Arginine was the hallmark of the site examined here, recurring across helix, strands and loops on the target, an RNase A-like domain-containing protein from Enterobacterales. The binder was a 124-residue nanobody, numbered sequentially along its chain. All structures and binding changes described here were computed, and none was measured.

Target sequence: MARHIGQTDEQMIARLGVPKAPARASTFYNIRHAELLISDALSVKGHQIESALKYMQPGSRLRLDHRFNISTGRYIDKGTTSFKKSFGLRVIIEAKKLGDKTYYIVTAYPVP

Starting nanobody: QVKLEESGGGLVQAGGSLRLSCAASERSVSKMNIAWFRQAPGAEREFVAVIRRRGGKTYYADSVKGRFTISRDNAKVTVYLQMNNLKREDTAVYFCAVNDDDDVDYDDDDFYYWGQGTQVTVSS

Co-folded model of the target and the binder:
């Protein structure tokens, strides 16, 4: 998750320049903004998460996508030169115990 | 929920070939990044190869580059790993794994749907 927080233009370009580079690099503006966005998304999706976790095996993961009306961060696609503002958020959670409805956050990052 | 099933493993002599298959339960997998990992006894799981969802670009671990080829058949929602010139050090359980993200480094923590694995054993 650290590679998605407060990254500079140079850091994101470097991440895209390695042989096994991702197709896109993205960053939250800072850790405080990331925490607020993640907390808000998980609160809004509380019922969805609870329902999904009821039947998930421990160690199973769930992708959660949430849209905001404010910018979540910045991104750049590999092979392009322009940074763009993102308005989406992706959070990956992992189930802790079968039927327990507890989880931890594996990673989170802005998406377009 | 995505289910992945590997097949094609088995016992093969050094220098031989095997073709692993990874069949997916969901059509959406045809639009995902698909990777092969392997784990030898007592070792950490290691990256083998990936085929990206955008552009279909492939990457290989240095230890298999030139010998292994990853490919996909989107009509069958199946990914293949062609393994040529197999060596004893290729002996491992091979897993396929998927994610649908563009902003990942393809570490095993970046993948969230995994198969059960298929054993490949290379003998002298």
């Amino acid at each position: 998750m650290a590679r998605h927080i407060g990254q500079t233009d140079e850091q994101m370009i470097a991440r895209l320049g390695v042989p096994k580079a991702p197709a896109r690099a993205s960053t939250f503006y800072n850790i405080r903004h990331a925490e607020l966005l993640i907390s808000d998304a998980l609160s809004v999706k509380g019922h969805q998460i609870e329902s999904a976790l009821k039947y998930m095996q421990p160690g199973s993961r769930l992708r959660l996508d949430h849209r905001f009306n404010i910018s979540t961060g910045r991104y750049i696609d590999k092979g392009t030169t322009s940074f763009k503002k993102s308005f989406g958020l992706r959070v990956i959670i992992e189930a802790k115990k079968l039927g327990d409805k507890t989880y931890y956050i594996v990673t989170a990052y802005p998406v377009p | 929920q995505v289910k992945l099933e590997e097949s094609g493993g088995g016992l093969v002599q050094a220098g031989g070939s095997l073709r692993l298959s990874c069949a997916a339960s969901e059509r959406s997998v045809s639009k995902m990044n698909i990777a092969w990992f392997r784990q030898a006894p007592g070792a950490e799981r290691e990256f083998v190869a990936v085929i990206r969802r955008r552009g279909g670009k492939t990457y290989y671990a240095d230890s298999v580059k030139g010998r292994f080829t990853i490919s996909r058949d989107n009509a069958k929602v199946t990914v293949y790993l062609q393994m040529n010139n197999l060596k004893r050090e290729d002996t491992a359980v091979y897993f396929c794994a998927v994610n649908d993200d563009d902003d990942v480094d393809y570490d095993d923590d970046d993948f969230y749907y995994w198969g059960q694995g298929t054993q490949v054993t290379v003998s002298s």

Each variant was compared with the template, the best design up to that point. The first template was the starting nanobody, which had no reliably modelled binding orientation.

## Variant 1: p.Asp100Tyr

The substitution p.Asp100Tyr, in the binder's CDR3 loop, was expected to hurt binding and was dropped. It exchanged a carboxylate for an aromatic ring, but neither design could be placed confidently on the target, so contacts offered no explanation.

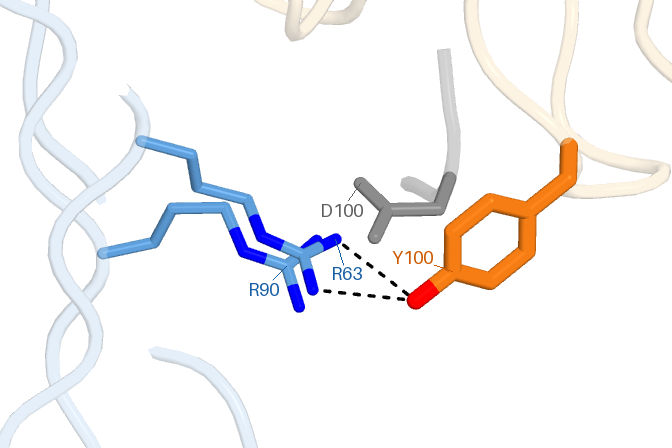
Binder p.Asp100Tyr with target Arg63 and Arg90, showing the old side chain in gray, the new one in orange and target residues in blue. The close-ups each come from a single predicted structure, whose polar contacts are dashed; only those that persist from model to model count as bonds in the text.

## Variant 2: p.Val104Thr

In CDR3, p.Val104Thr was expected to help greatly and gave the new template. A credible complex now emerged, with Thr104 only grazing target Arg3, Arg15 and Pro22. Threonine keeps valine's branched shape but replaces a methyl with a hydroxyl, which may suit these charged surroundings, although such light contact hardly explained so large a gain.

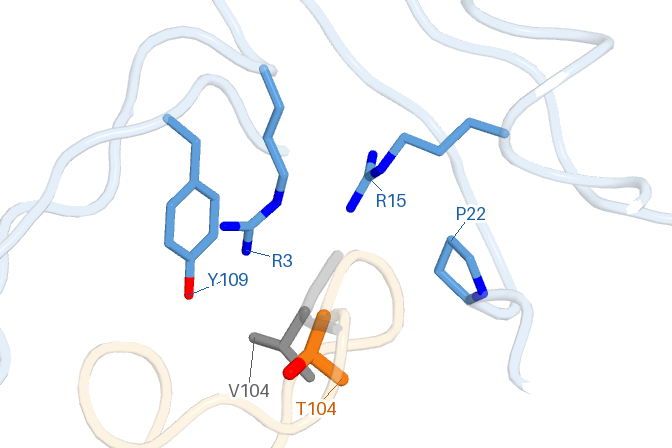
Binder p.Val104Thr with target Arg3, Arg15, Pro22 and Tyr109.

## Variant 3: p.Asp103Trp

Next in CDR3, p.Asp103Trp was expected to hurt severely. Asp103 had formed a salt bridge with target Arg15, packed against Arg24 and Ala25, and hydrogen-bonded to His4 and to both the side chain and backbone of Ser26. With tryptophan no dependable complex remained, probably because a bulky neutral ring could not reproduce this polar network.

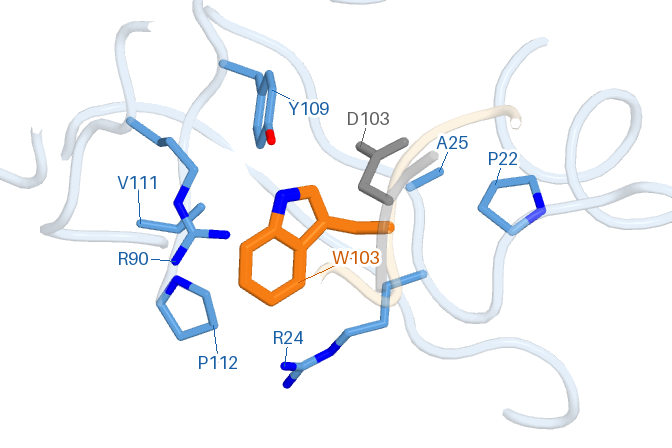
Binder p.Asp103Trp with target residues including Arg24, Ala25 and Tyr109.

## Variant 4: p.Asp105Ser and p.Tyr112Ala

Together, the CDR3 substitutions p.Asp105Ser and p.Tyr112Ala were expected to hurt badly. Asp105 had paired with target Arg3 and Arg15, while Tyr112 had lain against Arg63 and Ile92 and hydrogen-bonded to Arg90. The binding orientation became uncertain, whether through the lost charge, the lost ring or both.

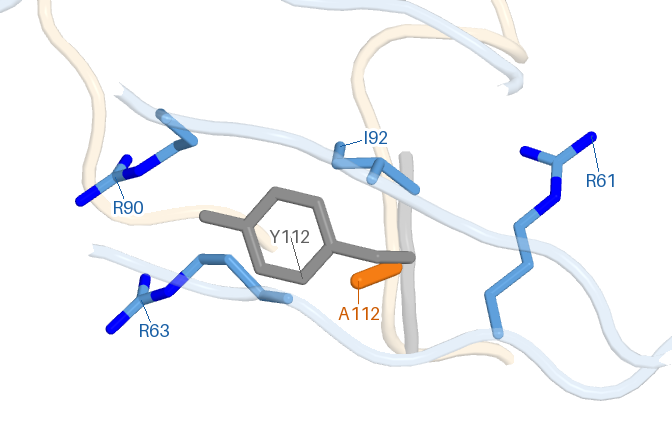
Binder p.Tyr112Ala with target Arg61, Arg63, Arg90 and Ile92.

## Variant 5: p.Asp102Glu and p.Asp103Gln

Combining p.Asp102Glu and p.Asp103Gln in CDR3 was expected to hurt considerably. Glu102 kept the packing and backbone hydrogen bonds with target Ala23 and Arg24, but lost the salt bridge to Arg24. Gln103 still hydrogen-bonded to Ser26 and reached Tyr109 and the Pro110 backbone, yet held Arg15 only through a backbone hydrogen bond.

Elsewhere, binder Asp100 and Asp101 lost contacts with target Arg90. A new salt bridge from binder Asp107 to target Arg3, among other adjustments, evidently did not compensate. The separate costs of the substitutions were unresolved.

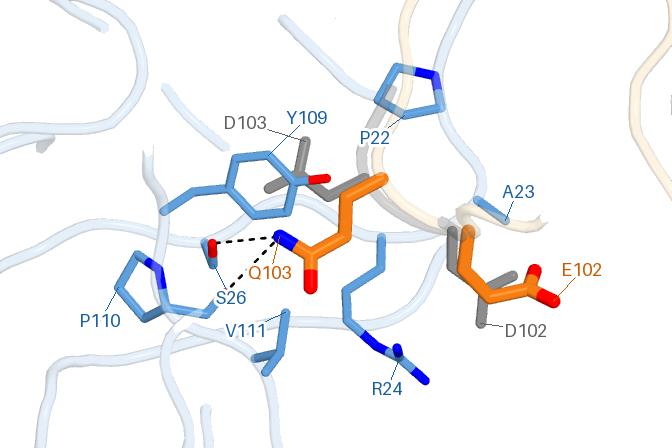
Binder p.Asp102Glu and p.Asp103Gln with target residues including Ala23, Arg24, Ser26 and Tyr109.

## Variant 6: p.Asp100Leu

With p.Asp100Leu, the change was expected to hurt markedly. In the template, Asp100 formed salt bridges with target Arg63 and Arg90. Leucine has a similar shape but no charge, so the loss of a convincing complex pointed to the carboxylate.

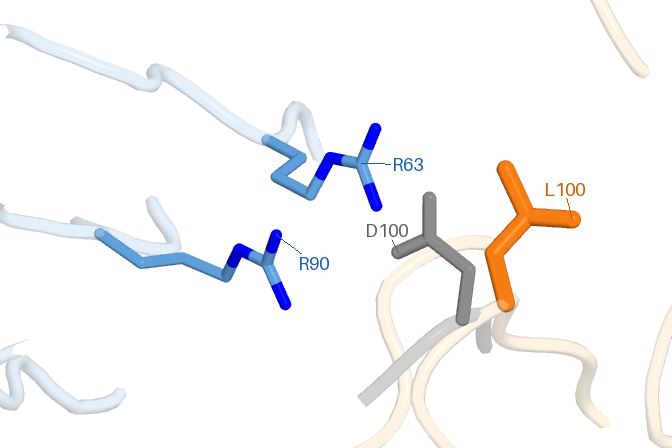
Binder p.Asp100Leu with target Arg63 and Arg90.

## Variant 7: p.Asp103Ser

Introducing p.Asp103Ser was expected to hurt greatly. Serine can hydrogen-bond, but it lacks the charge and reach with which aspartate engaged target Arg15, His4 and Ser26, and the nanobody could no longer be placed reliably. Tryptophan's bulk was therefore unlikely to have been the only problem at this position.

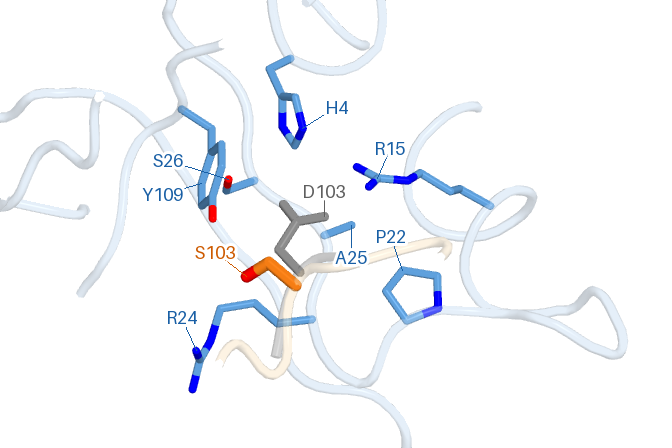
Binder p.Asp103Ser with target residues including His4, Arg15 and Ser26.

## Variant 8: p.Asp100Lys

The charge reversal p.Asp100Lys was expected to hurt severely. No trustworthy orientation was found. Lysine removed the acidic partner of target Arg63 and Arg90 and would presumably have repelled them as well.

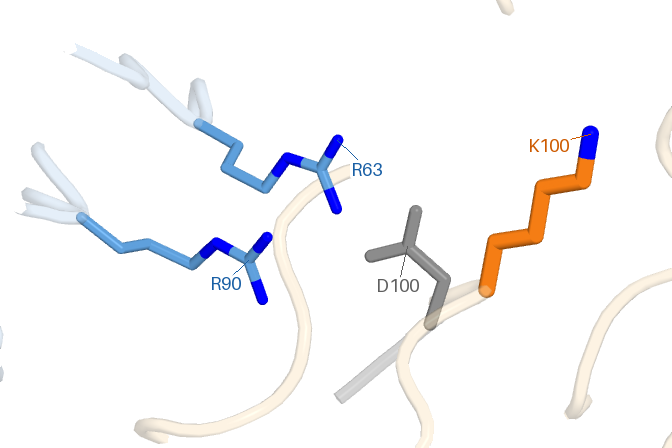
Binder p.Asp100Lys with target Arg63 and Arg90.

## Variant 9: p.Asp110Phe

Further along CDR3, p.Asp110Phe was expected to hurt substantially. Asp110 had made a salt bridge with target Arg3, whereas the phenylalanine variant had no well-defined complex. Lost charge and added bulk were both plausible causes.

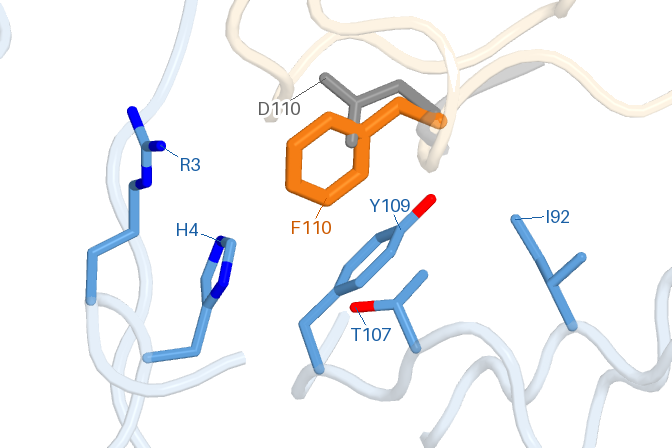
Binder p.Asp110Phe with target residues including Arg3, His4 and Tyr109.

## Variant 10: p.Asp107Phe

The CDR3 substitution p.Asp107Phe was expected to hurt heavily. Asp107 had merely brushed target Arg3, so its contacts did not explain why the orientation became unreliable. The loop's overall negative charge or its shape may have mattered.

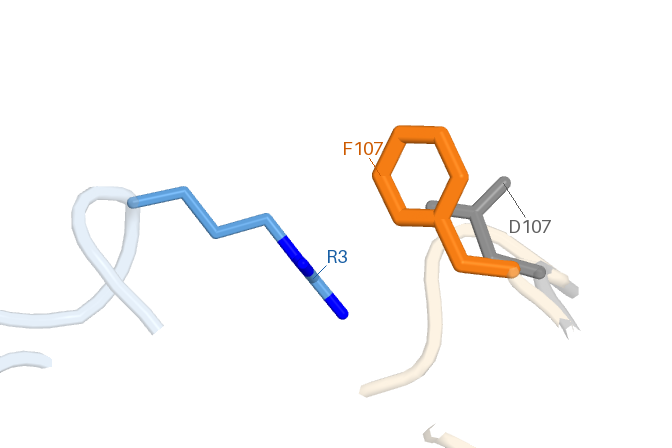
Binder p.Asp107Phe with target Arg3.

## Variant 11: p.Asp100Trp and p.Tyr113Arg

Pairing p.Asp100Trp with p.Tyr113Arg in CDR3 was expected to hurt greatly. Tyr113 had no stable target contact, while Asp100 had bridged target Arg63 and Arg90, and the variant yielded no credible complex. Removing Asp100 fitted the earlier pattern, but the added positive charge could also have contributed.

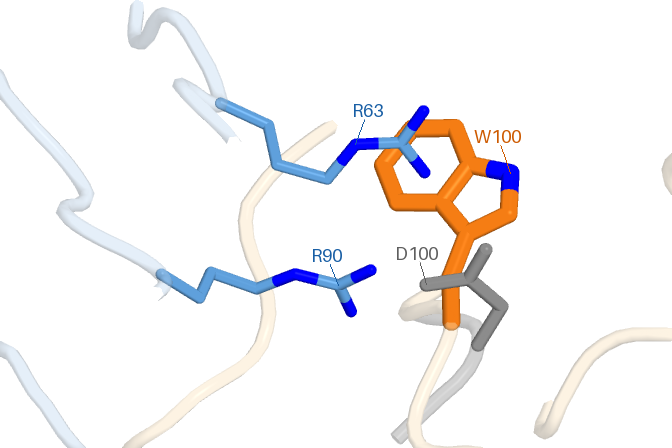
Binder p.Asp100Trp, laid onto the earlier design's pose, with target Arg63 and Arg90.

## Variant 12: p.Ile34Ser and p.Asp107Glu

Together, p.Ile34Ser in CDR1 and p.Asp107Glu in CDR3 were expected to help, and both entered the template. Position 34 made no lasting target contact before or after. Glu107 kept the negative charge but gave up the faint touch on target Arg3. Contacts did not account for the gain, and neither substitution could be credited alone.

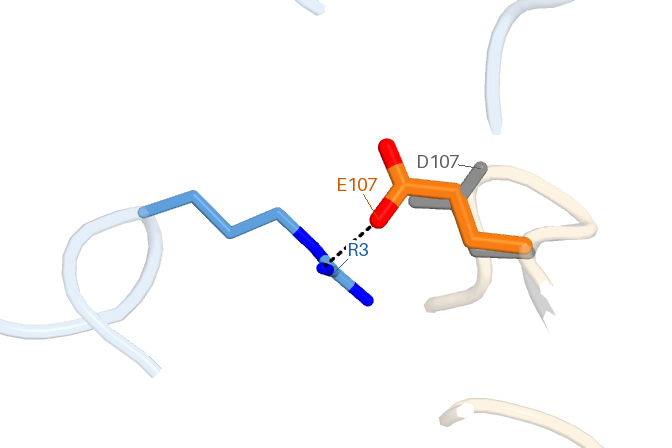
Binder p.Asp107Glu with target Arg3.

## Variant 13: p.Asp103Gln

On its own, p.Asp103Gln was expected to hurt. Glutamine again hydrogen-bonded to target Ser26 and the Pro110 backbone, and a backbone hydrogen bond replaced the Arg15 salt bridge. Binder Tyr59 and Asp105 gained contacts with target Pro19 and Pro22, respectively, but binder Asp101 lost its packing on Arg90 and Asp109 its salt bridge to Arg61. As with serine and tryptophan, the missing charge was a likely cause.

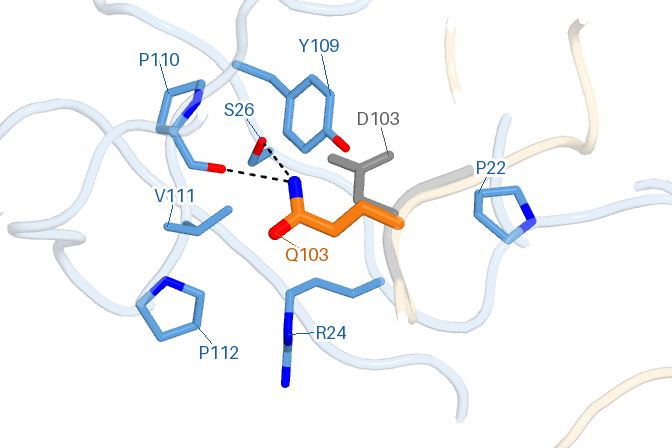
Binder p.Asp103Gln with target residues including Arg24, Ser26, Tyr109 and Pro110.

## Variant 14: p.Lys57Ser

In CDR2, p.Lys57Ser was expected to help and was carried forward. Neither side chain engaged the target consistently, although nearby binder Tyr59 now rested against target Pro19. That packing may have contributed, as may the removal of a positive charge from a binder facing a basic surface.

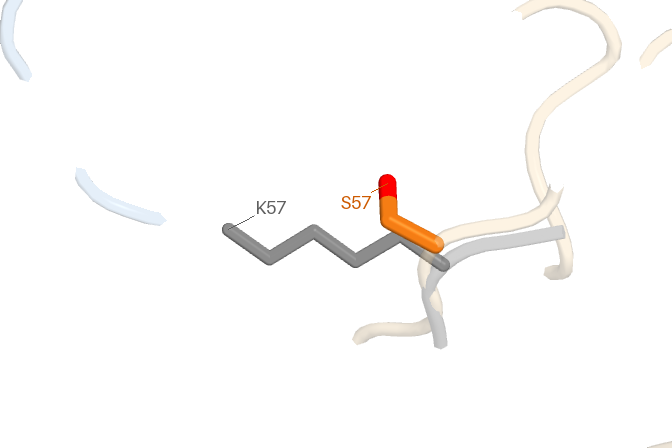
Binder p.Lys57Ser, with no target residue near enough to be drawn.

## Variant 15: p.Asp100Tyr

On this later template, p.Asp100Tyr was expected to hurt severely. The salt bridges to target Arg63 and Arg90 gave way to a backbone hydrogen bond with Arg90, and binder Tyr112 lost its own hydrogen bond to that arginine. An aromatic ring was apparently a poor replacement for the acid.

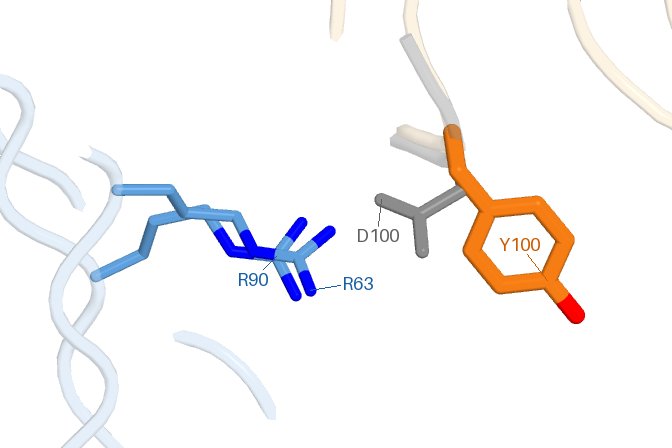
Binder p.Asp100Tyr with target Arg63 and Arg90.

## Variant 16: p.Tyr112Phe

The conservative substitution p.Tyr112Phe was expected to hurt. The ring still lay against target Arg63 and Ile92 and also met Arg61, but the hydrogen bond to Arg90 disappeared, as did the salt bridge from binder Asp109 to Arg61. The hydroxyl thus seemed to contribute something that packing alone could not.

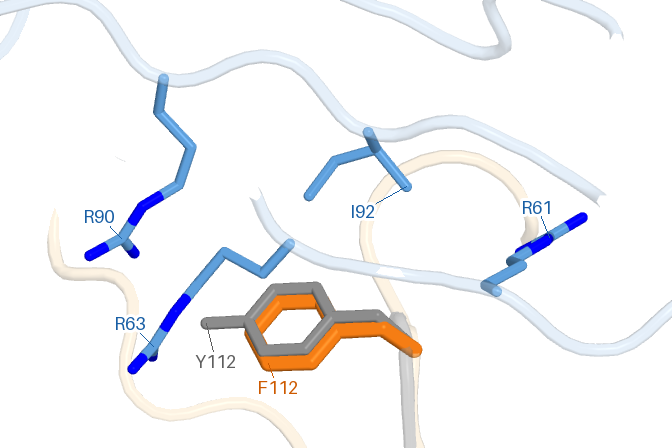
Binder p.Tyr112Phe with target Arg61, Arg63, Arg90 and Ile92.

## The resulting design

The best design was variant 14, carrying p.Ile34Ser, p.Lys57Ser, p.Val104Thr and p.Asp107Glu. It was predicted to bind far better than the starting nanobody, with moderate confidence in the modelled interface.

Final sequence: QVKLEESGGGLVQAGGSLRLSCAASERSVSKMNSAWFRQAPGAEREFVAVIRRRGGSTYYADSVKGRFTISRDNAKVTVYLQMNNLKREDTAVYFCAVNDDDDTDYEDDDFYYWGQGTQVTVSS

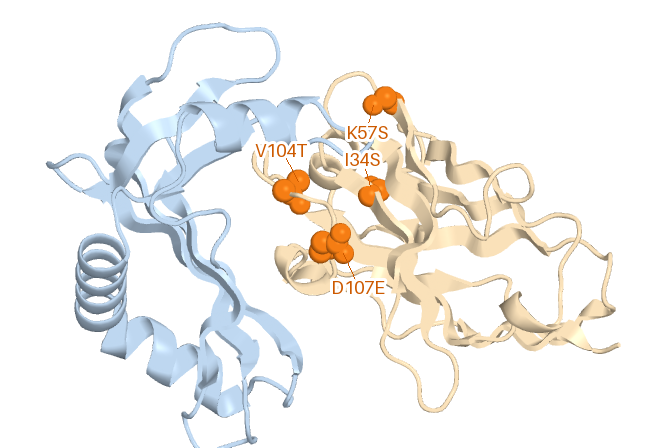
The final complex, with the target in pale blue, the binder in pale orange and side chains differing from the start as orange spheres.

## What the target favored

The predictions favored an acidic CDR3 spread across the target's arginines. The strongest evidence was for binder Asp100, paired with Arg63 and Arg90, and Asp103, paired with Arg15 and hydrogen-bonded to His4 and Ser26. In the final model, further salt bridges joined binder Asp101 to Arg90, Asp102 to Arg24, Asp105 to Arg3 and Arg15, Glu107 to Lys20, and Asp108 and Asp109 to Arg61, though their individual worth was not isolated.

Binder position 112 favored tyrosine, with its ring against target Arg63 and Ile92 and its hydroxyl available to Arg90. Binder Phe47, Tyr59 and Tyr106 added aromatic packing around target Pro19 and Lys20. Threonine was preferred to valine at binder position 104, and serine to lysine at 57.

The change to avoid was removing a CDR3 acid: every variant that did so at position 100, 103, 105, 107 or 110 was expected to hurt, whether the replacement was hydrophobic, polar or basic.